# Tuning a minibinder against a GntR family regulator, one side chain at a time

The starting design is a helical minibinder of 76 residues, modelled against a DNA-binding GntR family transcriptional regulator from Pseudonocardiaceae. Every structure and outcome here is computed, and none is measured in a lab.

The target, which may be one domain of the protein: MSGPAPRKYNPDNKTGYEYELLAEHLAGLIASGEWTPGRRMPGERSLAEEYGVALDTVRKATRILRERGLVQTLKSKGTFIAHPD

The starting binder: QRRRRRARRRKLRIARAMLRLMRASPGASSRAIEIFERAVENVDRYSPRQLLSIFEILMPDDEEAARLAREIARRQ

Structure prediction before any mutation:
């Protein structure tokens, strides 16, 4: 069975909402330093394609990150990993 | 520079206390613990509020752990 290339994010565990699992994964990228403060988050469509999730799922996960202060959205500029303080 | 060193030591104490709390929580997955270990290693990149945010995302169904983590962030 030769399917698409594996994604970093594995949604096979379906016990939680998809957007919570995606938010956990994205928080992991921030925590590991792969997504450093000041860097631009990939766009919503790019994330949806990369992780094989609905656009609404990306929007919900991003909203969790934003409401918790891990990312910030600058109008017409994009969403960026938040700086400390 | 004295203020910076004190702030960093405080953040590290907060991060380590949250990691101990997570490890002691029966619902914490090994994935969540691994992620938070990385946050502790990168503590200079975060404020205490951001550390709490990461903890809460990793522990979405454990309100007791979240409450205790908020106390840790507040007391330090």
């Amino acid at each position: 069975m030769s399917g698409p290339a594996p994604r970093k994010y594995n949604p096979d565990n379906k016990t939680g909402y998809e957007y919570e699992l995606l938010a956990e994964h994205l928080a992991g990228l921030i925590a590991s330093g792969e997504w450093t403060p000041g860097r631009r988050m990939p766009g919503e469509r790019s994330l949806a394609e990369e992780y094989g999730v609905a656009l609404d799922t990306v929007r919900k996960a991003t909203r969790i990150l934003r409401e918790r202060g891990l990312v910030q959205t600058l109008k017409s500029k994009g969403t960026f990993i938040a700086h400390p303080d | 520079q004295r203020r910076r060193r004190r702030a960093r030591r405080r953040k590290l104490r907060i991060a380590r206390a949250m990691l101990r709390l997570m490890r002691a929580s029966p619902g914490a997955s090994s994935r969540a613990i691994e992620i938070f270990e990385r946050a502790v290693e990168n503590v200079d990149r975060y404020s205490p509020r951001q550390l709490l945010s990461i903890f809460e995302i990793l522990m979405p169904d454990d309100e007791e752990a979240a409450r205790l983590a908020r106390e840790i962030a507040r007391r330090q």

The binder meets the target with its second and third helices and the loop between them. Along helix 2, R31 hydrogen-bonds to target H25, I35 and R38 rest against a target helix, and N42 and R45 hydrogen-bond to the backbone where that helix ends. Y46, in the binder's loop, lies against target I30 and A31.

On helix 3, Q50, S53 and I54 gather around target L70, E56 forms a salt bridge with target R68, and I57 sits among target A23, A27, I64 and R68. Just past that helix, binder D61 lies near another acidic residue, target E20.

Each mutant changes one binder residue in the current lead, the best design so far, and is compared with that lead.

## R38A

Introduce R38A and what you get is an improvement in predicted binding. The arginine on helix 2 rests against target S32, and alanine keeps that contact with only a methyl group. The long, charged side chain may therefore add bulk and flexibility for little return. R38A is carried forward.

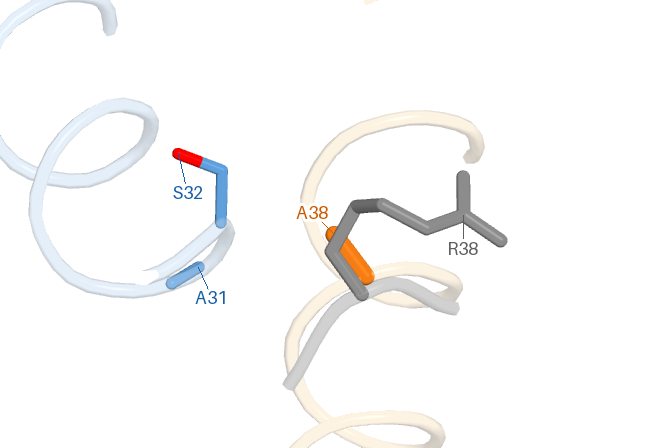
R38A beside target A31 and S32, with the old side chain in gray, the new one in orange and the target's residues in blue. In every panel, a dashed line is a polar contact in that particular model; the text goes by what most predictions agree on, which may be fewer bonds.

## A39I

With A39I, the binder is predicted to grip the target far worse. The alanine on helix 2 only grazes target A31, and the mutant cannot be placed on the target reliably enough to read new contacts. One plausible explanation is that a branched isoleucine needs more room than this spot allows. The lead keeps A39.

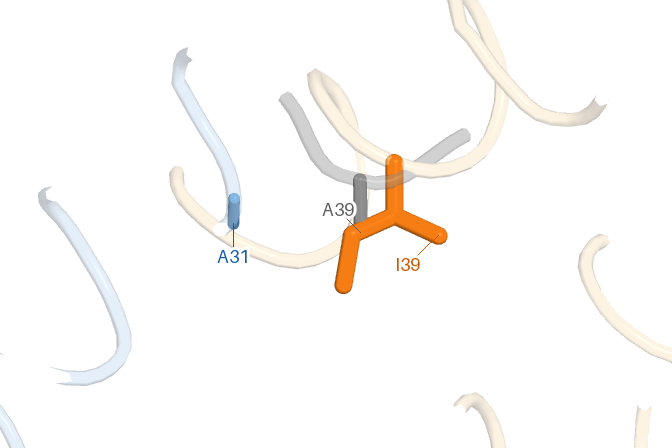
A39I shown with target A31.

## P60R

Carrying P60R, the binder is expected to bind better than the current lead. Proline, in the loop after helix 3, hardly reaches target E20, whereas arginine lies against it and forms a salt bridge. The like-charge pairing of binder D61 with target E20 also disappears.

Other contacts shift too. Binder R45 meets target P37, binder S47 meets target P84, and binder I57 trades target A23 for E24, which binder I35 releases. Better charge matching is the likeliest source of the gain, though these shifts may contribute. P60R joins the lead.

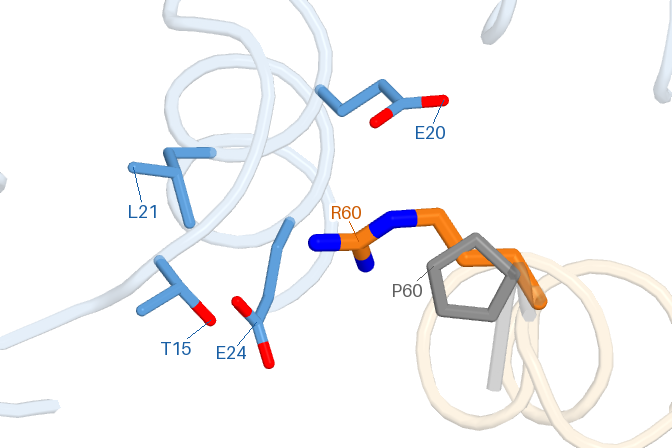
P60R with target T15, E20, L21 and E24.

## N42H

The N42H mutant's modelled grip on the target is far looser than the lead's. Asparagine on helix 2 hydrogen-bonds to the backbone of target A31 and S32, which histidine merely brushes. Binder R45 also loses its bond to the backbone of target G33, while binder Q50 gains one to that of target G69.

Hydrogen bonds depend on distance and angle, and the larger ring probably cannot reproduce the geometry of the small amide. N42 stays.

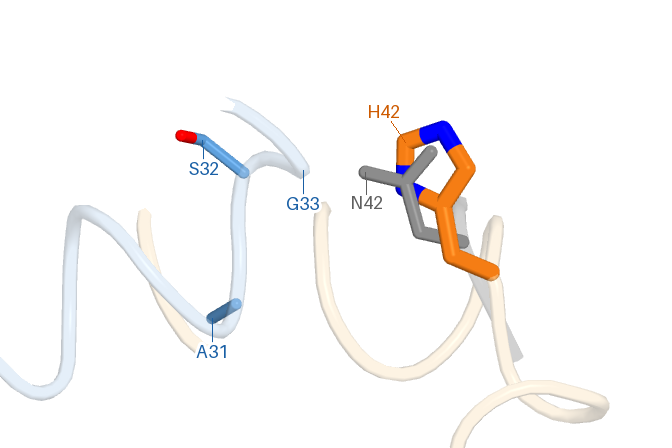
N42H next to target A31, S32 and G33.

## R60K

Relative to the current lead, R60K makes the predicted interaction weaker. Lysine still touches target E20, but the salt bridge is gone. Positive charge alone thus seems insufficient in this loop, and arginine's longer reach and broad guanidinium group may be what engages the carboxylate. The lead retains R60.

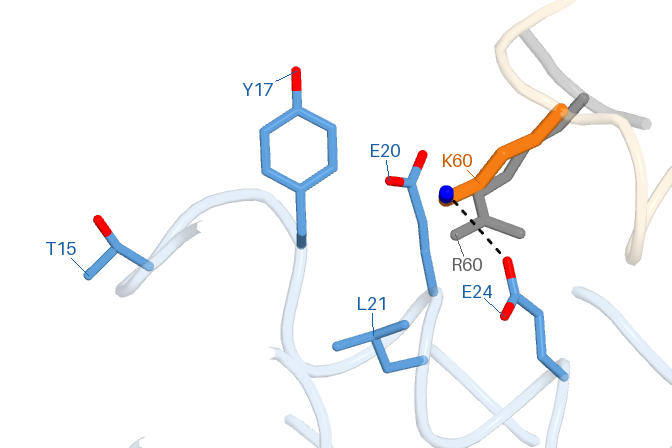
R60K with target T15, Y17, E20, L21 and E24.

## R45N

The computed verdict on R45N is improved binding. At the end of helix 2, arginine hydrogen-bonds to the backbone of target G33 and leans on target P37. Asparagine keeps only the P37 contact, while binder Q50 gains a hydrogen bond to the backbone of target G69.

The shorter side chain may let the binder settle more favorably, although the exchange of bonds does not fully explain the gain. R45N is carried forward with R38A and P60R.

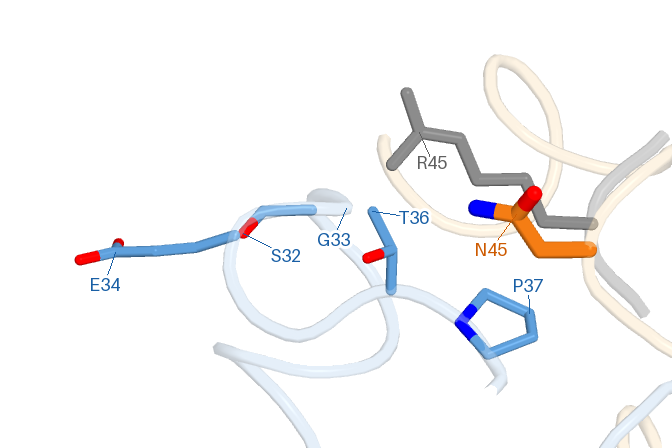
R45N alongside target S32, G33, E34, T36 and P37.

## D44H

Introduce D44H and you get essentially no shift in predicted binding. Aspartate and histidine alike make only glancing contact with target P84, which suggests that this helix 2 position is peripheral. Elsewhere, binder R31 picks up a contact with target P11, and binder R60 comes near the like charge of target K14. The lead keeps D44.

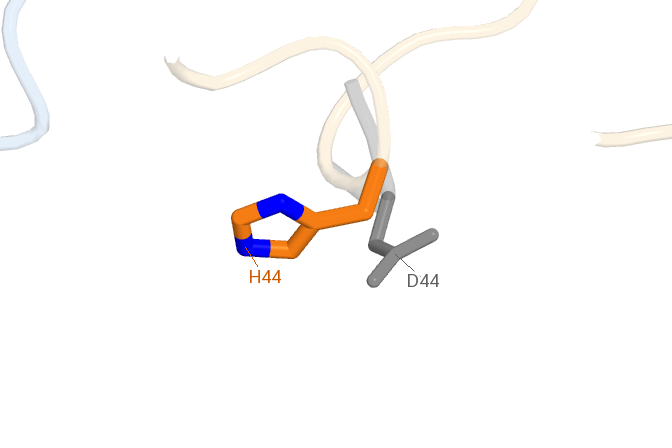
D44H, with no target residue close enough to be drawn.

## R60H

With R60H, the binder is modelled to grip the target worse. Arginine's packing and salt bridge with target E20 dwindle to a faint touch, although binder I57 regains target A23. Histidine is shorter and mostly uncharged at neutral pH, which probably makes it a poor partner for this glutamate. R60 remains.

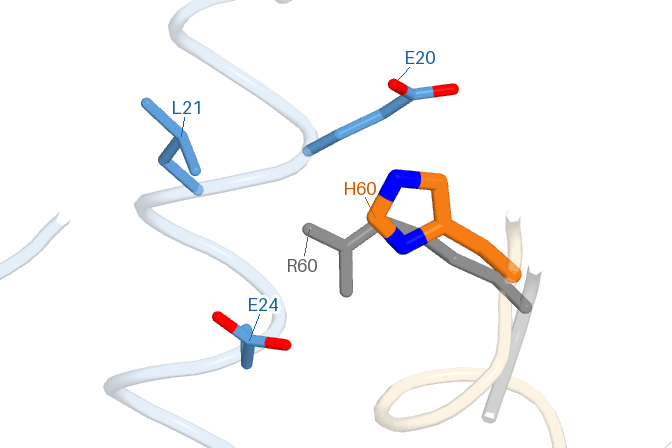
R60H near target E20, L21 and E24.

## I54Y

Carrying I54Y, the binder is predicted to bind far worse than the current lead. Isoleucine on helix 3 rests on target L70. Tyrosine keeps that contact, extends to target A27, I30 and A31, and hydrogen-bonds to the backbone of A31.

These contacts do not explain the loss. The large ring may crowd an already close fit, a reminder that touching more residues need not mean fitting better. I54 stays.

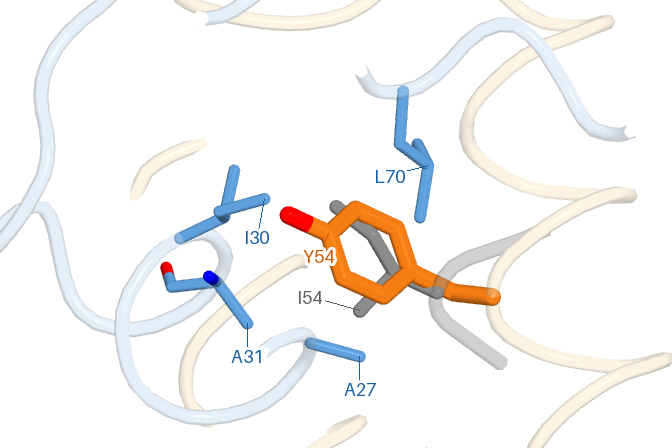
I54Y among target A27, I30, A31 and L70.

## L58I

The L58I mutant's predicted grip is about as tight as before. Both side chains lie against target E24 from helix 3. They are equal in size and similarly hydrophobic, and this contact appears indifferent to where the chain branches. The lead keeps L58.

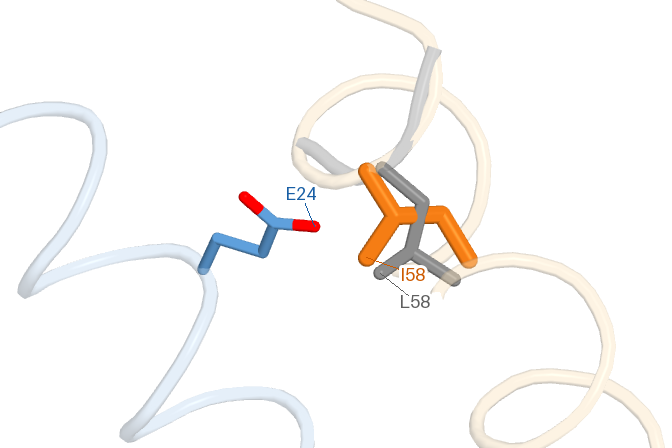
L58I beside target E24, with the old binder laid onto the new pose.

## I57N

Relative to the current lead, I57N makes the computed interaction far weaker. Isoleucine on helix 3 nestles among target E24, A27, I64 and R68, whereas the mutant has no dependable bound arrangement to inspect.

Alanine, isoleucine and the carbon stems of charged side chains can together form a nonpolar surface. A polar amide would probably cover that surface poorly and pay a price for shedding water. I57 is retained.

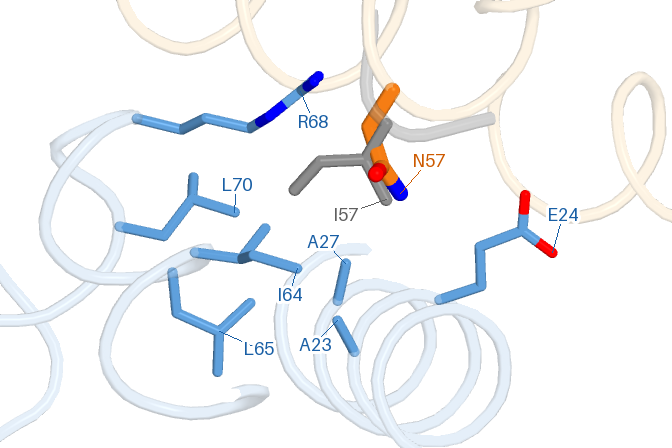
I57N with target A23, E24, A27, I64, L65, R68 and L70.

## Q50Y

The verdict on Q50Y is sharply reduced predicted binding. Glutamine on helix 3 touches target L70 and hydrogen-bonds to the backbone of target G69 and H83. Tyrosine bonds instead to the backbone of target L70 and A82, and lies against both as well as target I30 and P84. Binder N45 loses its contact with target P37.

The ring may disturb how the binder sits, or glutamine's particular bonds may matter, but the contacts alone cannot settle this. Q50 stays.

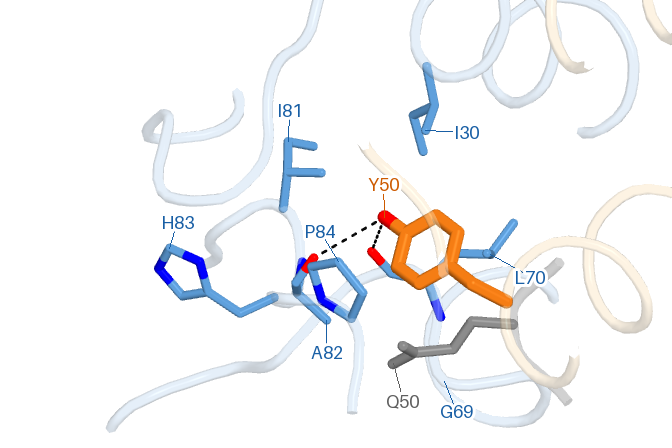
Q50Y amid target I30, G69, L70, A82, H83 and P84.

## R60P

Introduce R60P, which restores the starting residue, and the result is a decline in expected binding. Proline scarcely meets target E20 and cannot form the salt bridge, while binder I57 swaps target E24 back for A23. The reversal indicates that arginine's advantage persists with R45N in place, and the lead keeps R60.

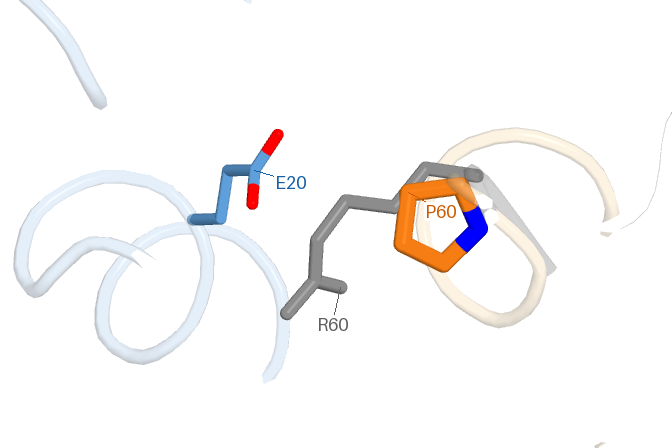
R60P near target E20, with the old binder laid onto the new pose.

## Y46F

With Y46F, the binder is predicted to grip the target better. Tyrosine, in the loop between helices 2 and 3, lies against target I30 and A31 and hydrogen-bonds to their backbone. Phenylalanine lacks the hydroxyl, so it loses the bonds but preserves the packing.

The ring appears to be the useful part. A partly buried hydroxyl must give up water and can constrain the ring's position, which may cost more than its bonds repay. Y46F enters the lead.

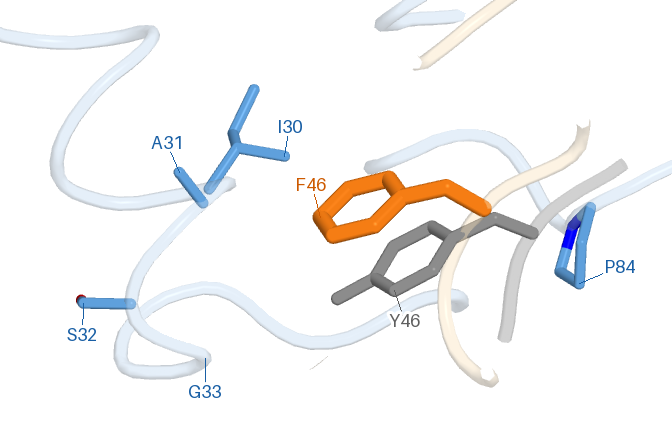
Y46F with target I30, A31, S32, G33 and P84.

## A38Q

Carrying A38Q, the binder is expected to bind much like the current lead. Glutamine rests on target S32 just as alanine does. Since this longer, neutral side chain is tolerated, the earlier gain from R38A may reflect the removal of arginine's charge or particular shape more than a need for smallness. A38 stays.

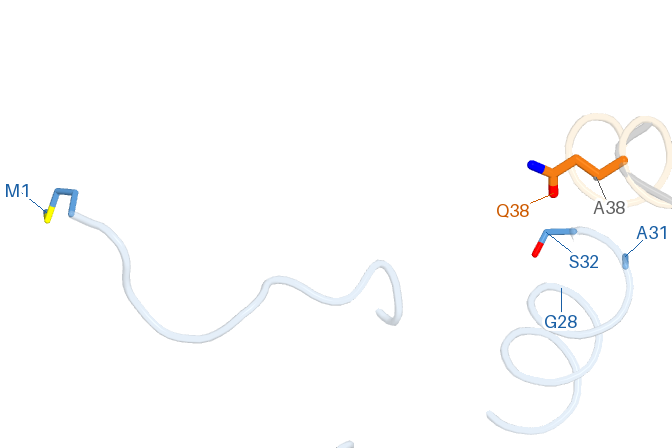
A38Q beside target M1, G28, A31 and S32.

## R31M

The R31M mutant's modelled grip is not appreciably tighter or looser than before. Arginine on helix 2 hydrogen-bonds to target H25 but sits near the positive charge of target R7. Methionine gives up both interactions and lies against target K14 and E24. The losses and gains plausibly cancel, and the lead keeps R31.

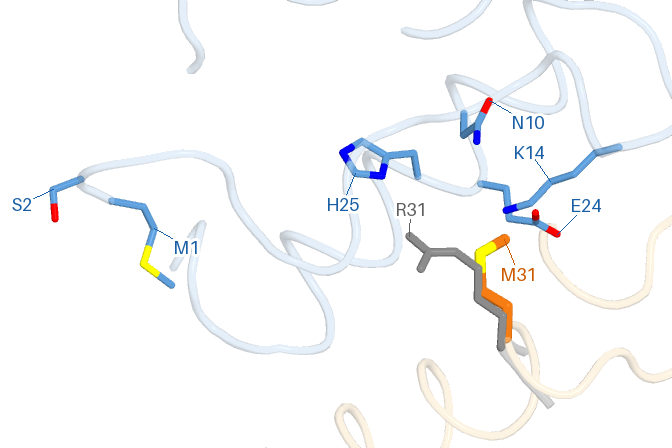
R31M with target residues including N10, K14, E24 and H25.

## The resulting design

The best design combines R38A, R45N, Y46F and P60R. It is predicted to bind far better than the starting design, and its interface is modelled with confidence.

Its sequence: QRRRRRARRRKLRIARAMLRLMRASPGASSRAIEIFEAAVENVDNFSPRQLLSIFEILMRDDEEAARLAREIARRQ

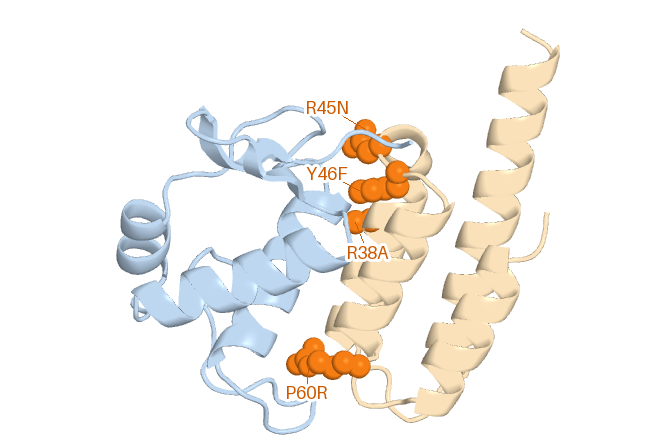
The whole final complex, with the target in pale blue, the binder in pale orange and the side chains that differ from the start as orange spheres.

## What this target wants from a binder

The predictions favor a closely fitted hydrophobic center, with binder I57 against target A27 and I64, binder I54 on target L70, and binder F46 on target I30 and A31. Phenylalanine is preferred to tyrosine at binder position 46. Added bulk from A39I or I54Y is strongly disfavored, as is the polar substitution I57N.

Around that center, the predictions favor amides that reach the target's backbone: binder N42 for target A31 and S32, and binder Q50 for target G69 and H83. The rings tried at these positions fare much worse, even when they touch more of the target.

At binder position 60, arginine is favored over lysine, histidine and proline, and in the final model it forms salt bridges with target E20 and E24. Binder E56 pairs with target R68, though no mutant tests its contribution. Arginine is less welcome at binder positions 38 and 45, where alanine and asparagine respectively are predicted to do better. Binder positions 31, 44 and 58 each tolerate the one alternative tried, as position 38 tolerates glutamine, so they appear to offer the most freedom.